Q: The target is the putative regulatory protein HPQ03_16430: MEQNLLSIGFGSTVVADRVVAIVSPNSAPMKRLKDEAKKDKRLIDATHGRRTRAIIIMDSNHIVLSAIQAETVSQRYSTL

The starting antibody Fv, numbered sequentially along its heavy (H:) and light (L:) chains, is: VH: QVQLQESGPGLVKPSQTLSLTCSFSGFPFSSPGMAVGWIRQPSGKGLEWLAYISYKDEKNYNPSLKSRLTISKDTSKNQVSLKITSVTAADTAVYFCARIWMKFAGYWGQGTLVTVSS VL: DIQMTQSTSSLSASVGDRVTITCRASQRIFFRVAWYQQKPGKAVKLLIYYSFLLQSGVPSRFSGSGSGTDYTLTISSLQQEDFATYFCQQTNSFPWTFGQGTKLEIK

Predicted starting complex, target first:
Amino acid sequence: MEQNLLSIGFGSTVVADRVVAIVSPNSAPMKRLKDEAKKDKRLIDATHGRRTRAIIIMDSNHIVLSAIQAETVSQRYSTL
Amino acid sequence: QVQLQESGPGLVKPSQTLSLTCSFSGFPFSSPGMAVGWIRQPSGKGLEWLAYISYKDEKNYNPSLKSRLTISKDTSKNQVSLKITSVTAADTAVYFCARIWMKFAGYWGQGTLVTVSS
Amino acid sequence: DIQMTQSTSSLSASVGDRVTITCRASQRIFFRVAWYQQKPGKAVKLLIYYSFLLQSGVPSRFSGSGSGTDYTLTISSLQQEDFATYFCQQTNSFPWTFGQGTKLEIK
Repeated sequence: MEQNLLSIGFGSTVVADRVVAIVSPNSAPMKRLKDEAKKDKRLIDATHGRRTRAIIIMDSNHIVLSAIQAETVSQRYSTL
Repeated sequence: QVQLQESGPGLVKPSQTLSLTCSFSGFPFSSPGMAVGWIRQPSGKGLEWLAYISYKDEKNYNPSLKSRLTISKDTSKNQVSLKITSVTAADTAVYFCARIWMKFAGYWGQGTLVTVSS
Repeated sequence: DIQMTQSTSSLSASVGDRVTITCRASQRIFFRVAWYQQKPGKAVKLLIYYSFLLQSGVPSRFSGSGSGTDYTLTISSLQQEDFATYFCQQTNSFPWTFGQGTKLEIK
């Protein structure tokens, strides 16, 4: 079984087949999602200190933060 | 376009085995995260998941009916089948099949009514 | 099994109204909620998945929200075609259980 890796910046990748959604971080539901994931220790910060530009929801319910814009991450996903 | 269609016997006598077939088209049953499963709805009652089978043949059964259920797939025919043994009147329901992606049922068939009666 | 409770079984509203349907889980389900629309004689439609994500082809007047155990479906401006029964469903653990349904009747 081949697994495609999705680049999310700074050498970080996720397993593309495990991605549920790629969303922009700029709404109240997204803030709640991030806050709850942090409380539950399900938040993975892959921004390397930069501003969050995308939220990646994994099938494990881990929430991965990327500094790459959601549109760009989505484009990378669609070309795999 | 994604389509699913259920077929079944319409009427089944108590104690017999109910066999249902889901024929589907418009998607490859080979993508990770994909599954096909069965939901039922007794008249005037809620919806209940019965079982699902993944693209890689992983099977999951509702524990409340597990001993009576068998799910299988035939990828060459784009079909998923469900058998329910030892049926009673409580198994009278509309039975739906659905395509599942990442645990969400995005596409459903129209449903087929099965009545368990003497 | 996780119980999903829709406390309102029937709701009447007028075209143009804002309608909110609530669903409560018996434990935390971490945004793993879907909302479905069922009309007689038609295939069940997925509206919202993962609590707030809109399924492709679903009008933007539908939205979802919530966290923890309490989740809602909102129709911002009710249309005639929205007359239907609405179900929530948890996807946290199998069996993925449904709420009892809320029948939306248009006055």

A: Every structure and outcome here is a computed prediction, with nothing measured in a lab.

Q: Suppose the first round puts lysine in place of both H:Pro32 and L:Phe52. Is that an upgrade?

A: No, a large predicted downgrade. In the starting design, our baseline, H:Pro32 rests against target Asp17, and L:Phe52 covers target Pro29, Met30 and Leu33. The variant cannot be placed reliably. A charge probably suits that greasy patch poorly, but either swap could be responsible.

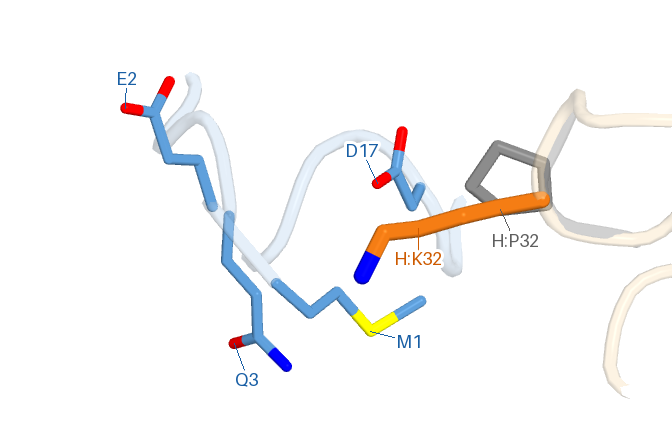
Lysine in place of H:Pro32, overlaid on the baseline pose near target Glu2 and Asp17, with the old side chain gray, the new orange and the target blue. In every panel, a dashed line is a polar contact in that particular model; the text counts only contacts that most of the models share.

Q: Does asparagine in place of L:Tyr50 improve recognition?

A: No, predicted recognition worsens sharply. This CDR-L2 tyrosine lies against target Leu33, Ile57 and Asn61, hydrogen bonding to the last. The variant's pose is uncertain, but a small amide presumably cannot replace the ring's nonpolar surface.

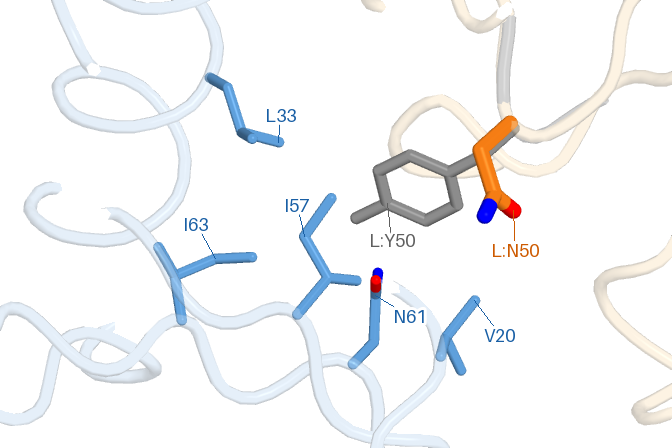
Asparagine in place of L:Tyr50, overlaid on the baseline pose near target Leu33, Ile57 and Asn61.

Q: With glycine in place of L:Arg32 and glutamine in place of L:Tyr50, does the antibody hold on more tightly?

A: Seemingly not; its modelled grip loosens greatly, and no dependable pose emerges. The pair removes both the tyrosine ring and the arginine that hydrogen bonds to the backbone of target Asp59, so their costs cannot be separated here.

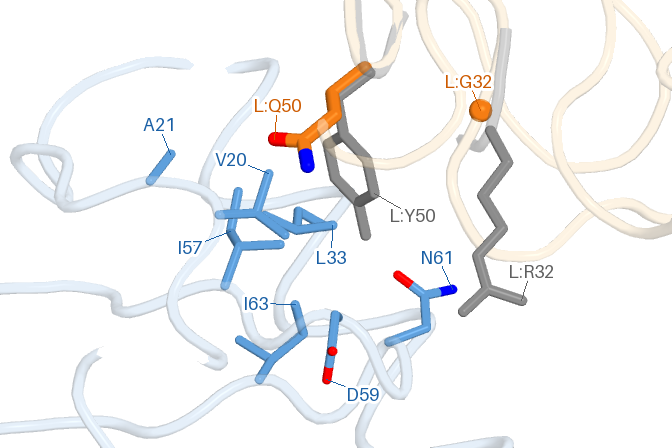
Glycine in place of L:Arg32 and glutamine in place of L:Tyr50, overlaid on the baseline pose near target Ile57, Asp59 and Asn61.

Q: How does isoleucine in place of L:Phe31 compare with the baseline?

A: It falls far short in predicted affinity. The CDR-L1 phenylalanine leans on target Leu33 and Glu36, while the variant has no settled placement. Isoleucine is also hydrophobic, which suggests that the ring's shape or reach matters.

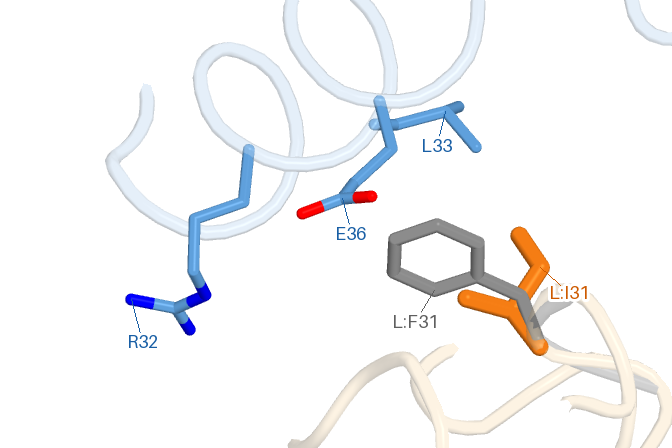
Isoleucine in place of L:Phe31, overlaid on the baseline pose near target Leu33 and Glu36.

Q: Does asparagine in place of L:Phe30 tend to improve or spoil binding?

A: It tends to spoil it in the prediction, leaving the pose unclear. L:Phe30 makes a backbone hydrogen bond to target Asn61, which asparagine could also make, so that contact does not explain the loss.

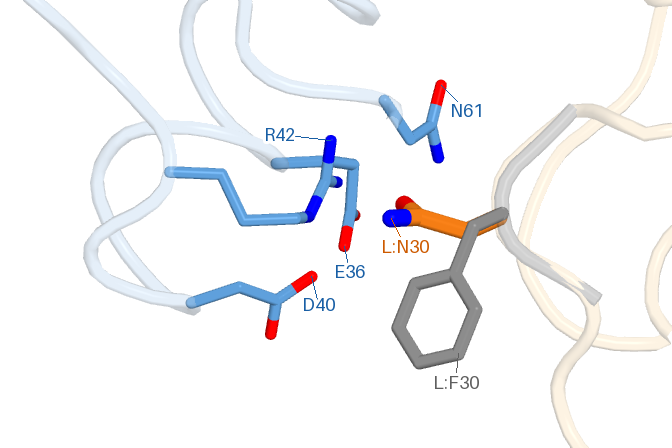
Asparagine in place of L:Phe30, overlaid on the baseline pose near target Arg42 and Asn61.

Q: Tell me if tyrosine in place of L:Phe31 compromises binding.

A: It doesn't; predicted binding strengthens, and this becomes the baseline. The ring still meets target Leu33 and now hydrogen bonds to target Glu36, whose carboxylate plausibly suits the added hydroxyl. Elsewhere, H:Pro32 gains contact with target Ala16.

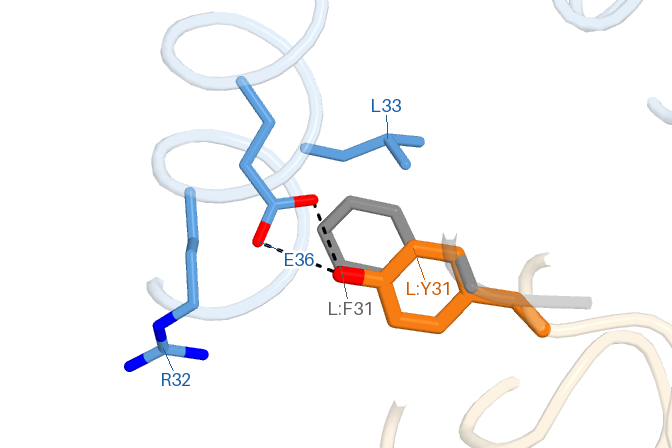
Tyrosine in place of L:Phe31, with target Leu33 and Glu36.

Q: Would valine in place of L:Leu53 be an upgrade?

A: No, more of a wash in the prediction, so leucine stays. Both touch target Val23, apparently well enough. L:Tyr50 picks up target Ala21, while H:Phe104 loses target Val20.

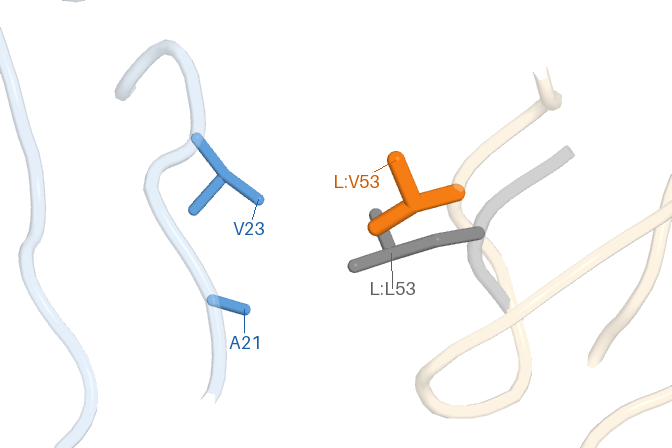
Valine in place of L:Leu53, with target Ala21 and Val23.

Q: Does lysine in place of L:Tyr31 confer better recognition?

A: No, computed recognition is far worse, with no trustworthy pose. Lysine could in principle pair with target Glu36, tyrosine's hydrogen bond partner, but that seems no substitute for a ring against target Leu33.

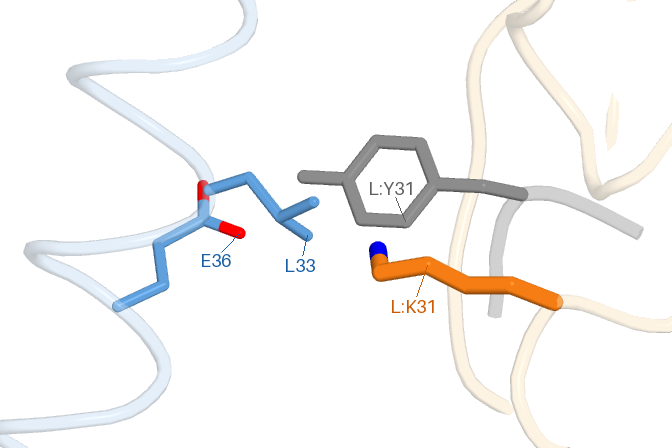
Lysine in place of L:Tyr31, with target Leu33 and Glu36.

Q: Does glycine in place of L:Arg32, on its own, tighten the hold?

A: Seemingly not; the predicted grip is much looser. In the baseline, arginine hydrogen bonds to target Asn61 and the backbone of target Met58 and Asp59. The variant's placement is unresolved, but glycine has no side chain to supply those bonds and may also make the loop floppier.

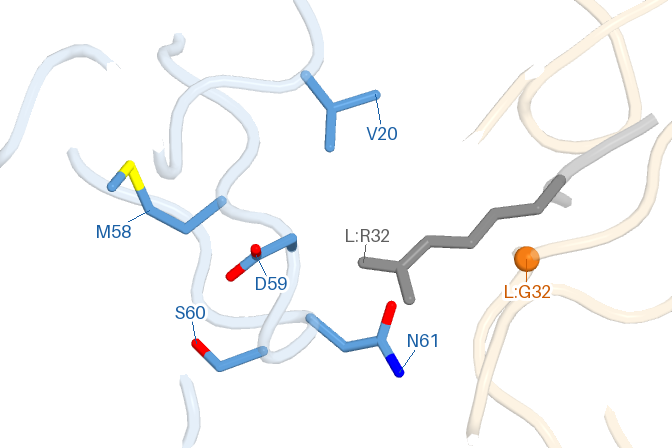
Glycine in place of L:Arg32, with target Met58, Asp59 and Asn61.

Q: How does tyrosine in place of H:Met102, together with tryptophan in place of L:Phe52, compare?

A: Its expected affinity falls far below the baseline's. The CDR-H3 methionine nestles among target Val19, Val20, Ile22 and Tyr77, and the phenylalanine meets target Pro29 and Met30. Either bulkier replacement might crowd its site, though there is no reliable pose to show it.

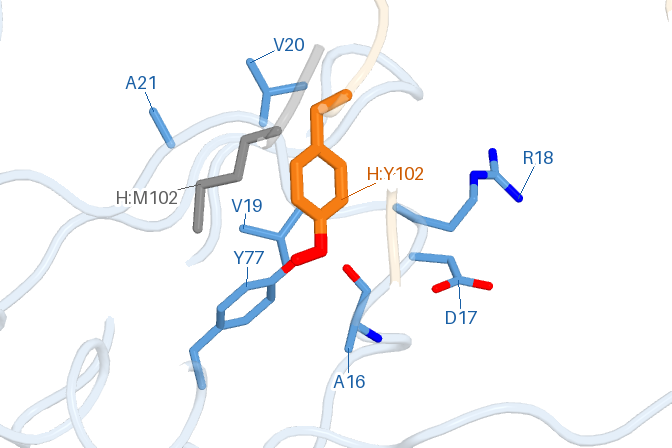
Tyrosine in place of H:Met102, with target Val19, Val20 and Tyr77.

Q: Does tyrosine in place of L:Phe52 improve or spoil binding?

A: It is predicted to spoil it badly, and the pose becomes uncertain. Only a hydroxyl is added, so the nonpolar surface of target Pro29 and Met30 may offer it neither room nor a partner.

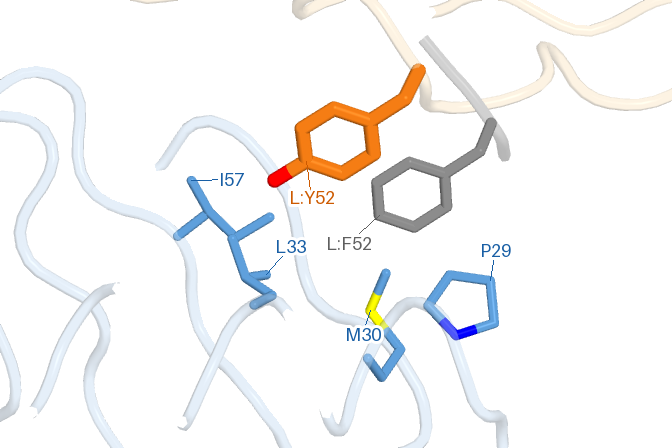
Tyrosine in place of L:Phe52, with target Pro29 and Met30.

Q: Tell me if leucine in place of H:Ser30, plus arginine in place of L:Tyr50, compromises binding.

A: Yes, modelled binding is severely compromised, with no clear pose. The serine has no consistent target contact, whereas the tyrosine sits against target Val20, Leu33 and Ile57. A charge among those hydrophobic residues is the likelier cause, although this round does not isolate it.

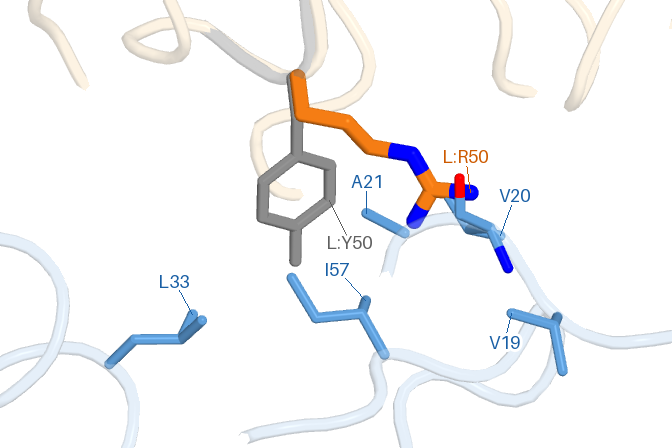
Arginine in place of L:Tyr50, overlaid on the baseline pose near target Val20, Leu33 and Ile57.

Q: Suppose phenylalanine goes in place of L:Leu53. Is that an upgrade?

A: No, a predicted downgrade. The ring keeps leucine's contact with target Val23 and adds target Met30 and Ile57. Touching more residues does not help here, and the contacts leave the loss unexplained.

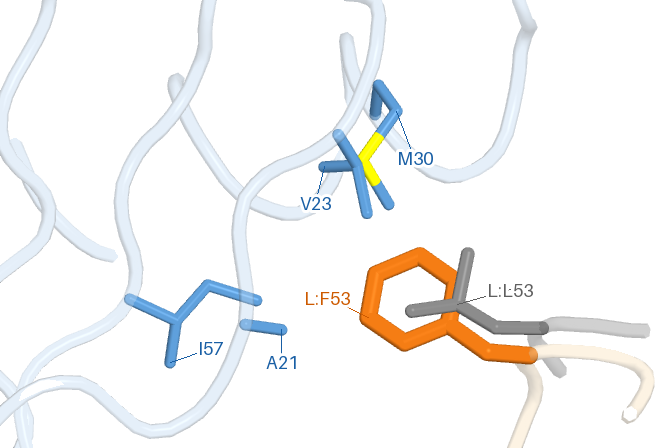
Phenylalanine in place of L:Leu53, with target Val23, Met30 and Ile57.

Q: Does histidine in place of H:Trp101 improve recognition?

A: Yes, predicted recognition improves greatly, and the swap joins the baseline. Tryptophan rests against target Tyr77, whereas histidine hydrogen bonds to it. H:Lys103 also gains a salt bridge with target Asp59, L:Phe30 meets target Arg42, and L:Asn92 hydrogen bonds to target Asn61. The smaller, polar ring may let the whole interface seat better.

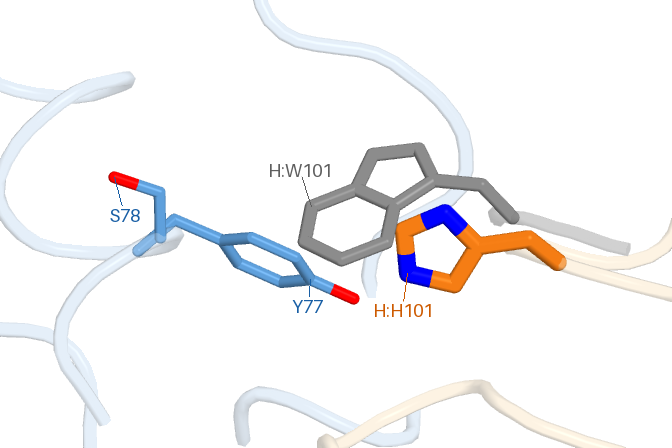
Histidine in place of H:Trp101, with target Tyr77 and Ser78.

Q: With threonine in place of H:Tyr55 and arginine in place of H:Phe104, is the hold tighter?

A: Seemingly yes; the modelled grip tightens, and both swaps carry forward. Threonine, in CDR-H2, gives up tyrosine's hydrogen bonds to target Asn4 and Asp17 and has no regular partner, but neighbouring H:Lys56 gains contacts with both. Arginine trades phenylalanine's packing against target Val20 for a hydrogen bond to its backbone, and H:Met102 reaches target Ala21. Neither swap can be credited alone.

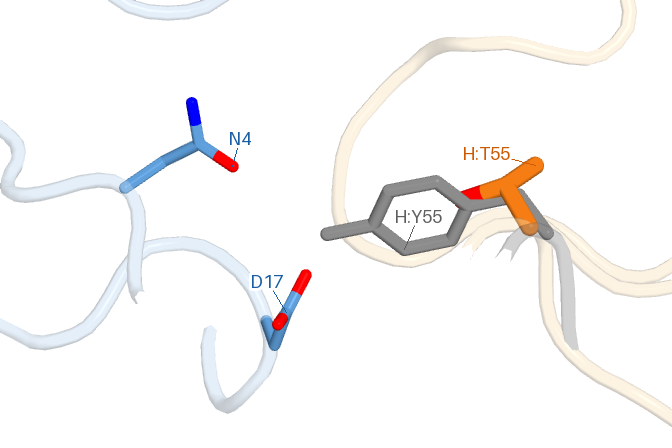
Threonine in place of H:Tyr55, with target Asn4 and Asp17.

Q: How does leucine in place of L:Phe52 compare with that baseline?

A: It falls short in predicted affinity. Leucine keeps target Met30 but loses Pro29, suggesting that it covers the patch less well. Despite some new contacts elsewhere, H:Met102 loses target Ala21 and Ile22, and L:Arg28 loses its salt bridge with target Asp40.

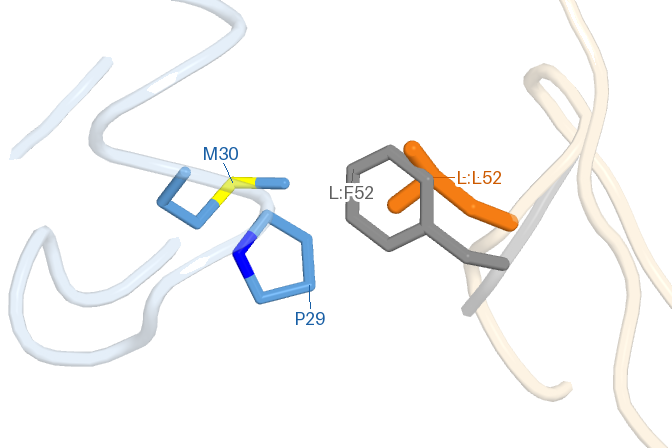
Leucine in place of L:Phe52, with target Pro29 and Met30.

Q: Does tyrosine in place of H:Lys56, with tryptophan in place of L:Tyr31, improve or spoil binding?

A: It seems to do neither in the prediction, so the baseline stands. Tyrosine gives up lysine's salt bridge with target Asp17, keeps the hydrogen bond to target Asn4, and touches target Met1 and Gln3. Tryptophan retains target Leu33 and the bond to Glu36, adding target Pro29 and Arg32. The swaps may each be neutral, or may cancel.

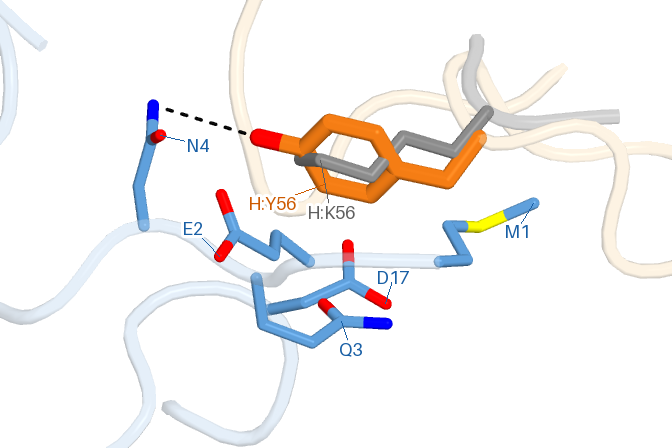
Tyrosine in place of H:Lys56, with target Met1, Gln3, Asn4 and Asp17.

Q: Which design is best overall?

A: The one carrying L:Tyr31, H:His101, H:Thr55 and H:Arg104, predicted to bind far better than the start: VH: QVQLQESGPGLVKPSQTLSLTCSFSGFPFSSPGMAVGWIRQPSGKGLEWLAYISTKDEKNYNPSLKSRLTISKDTSKNQVSLKITSVTAADTAVYFCARIHMKRAGYWGQGTLVTVSS VL: DIQMTQSTSSLSASVGDRVTITCRASQRIFYRVAWYQQKPGKAVKLLIYYSFLLQSGVPSRFSGSGSGTDYTLTISSLQQEDFATYFCQQTNSFPWTFGQGTKLEIK

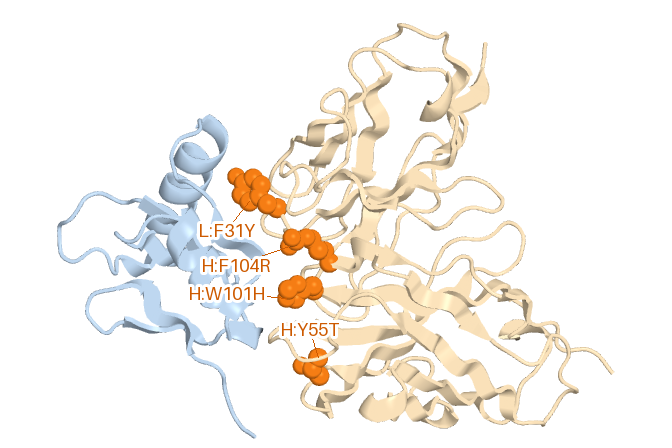
The final complex, with the target pale blue, the antibody pale orange and the side chains that differ from the start as orange spheres.

Q: What does this target want from a binder?

A: The predictions favor light-chain rings over the hydrophobic surface of target Pro29, Met30, Leu33 and Ile57: L:Tyr50, L:Phe52 and L:Tyr31, which also hydrogen bonds to target Glu36. They favor keeping L:Phe30, a modest aliphatic side chain like L:Leu53 against target Val23, and L:Arg32 to bond with target Asn61 and the Asp59 backbone.

On the heavy chain, they favor the small polar ring of H:His101 at target Tyr77, and H:Thr55 with H:Arg104 as a pair. The best model also sets H:Met102 against target Val20 to Ile22, and pairs H:Lys56 and H:Lys103 with target Asp17 and Asp59 respectively, though no round tests these individually.

They disfavor replacing those light-chain rings with aliphatic, small polar or charged side chains, stripping L:Arg32 of its side chain, and enlarging L:Leu53 to a ring. An added hydroxyl appears to need a partner: it is favored beside target Glu36 and strongly disfavored beside target Pro29 and Met30.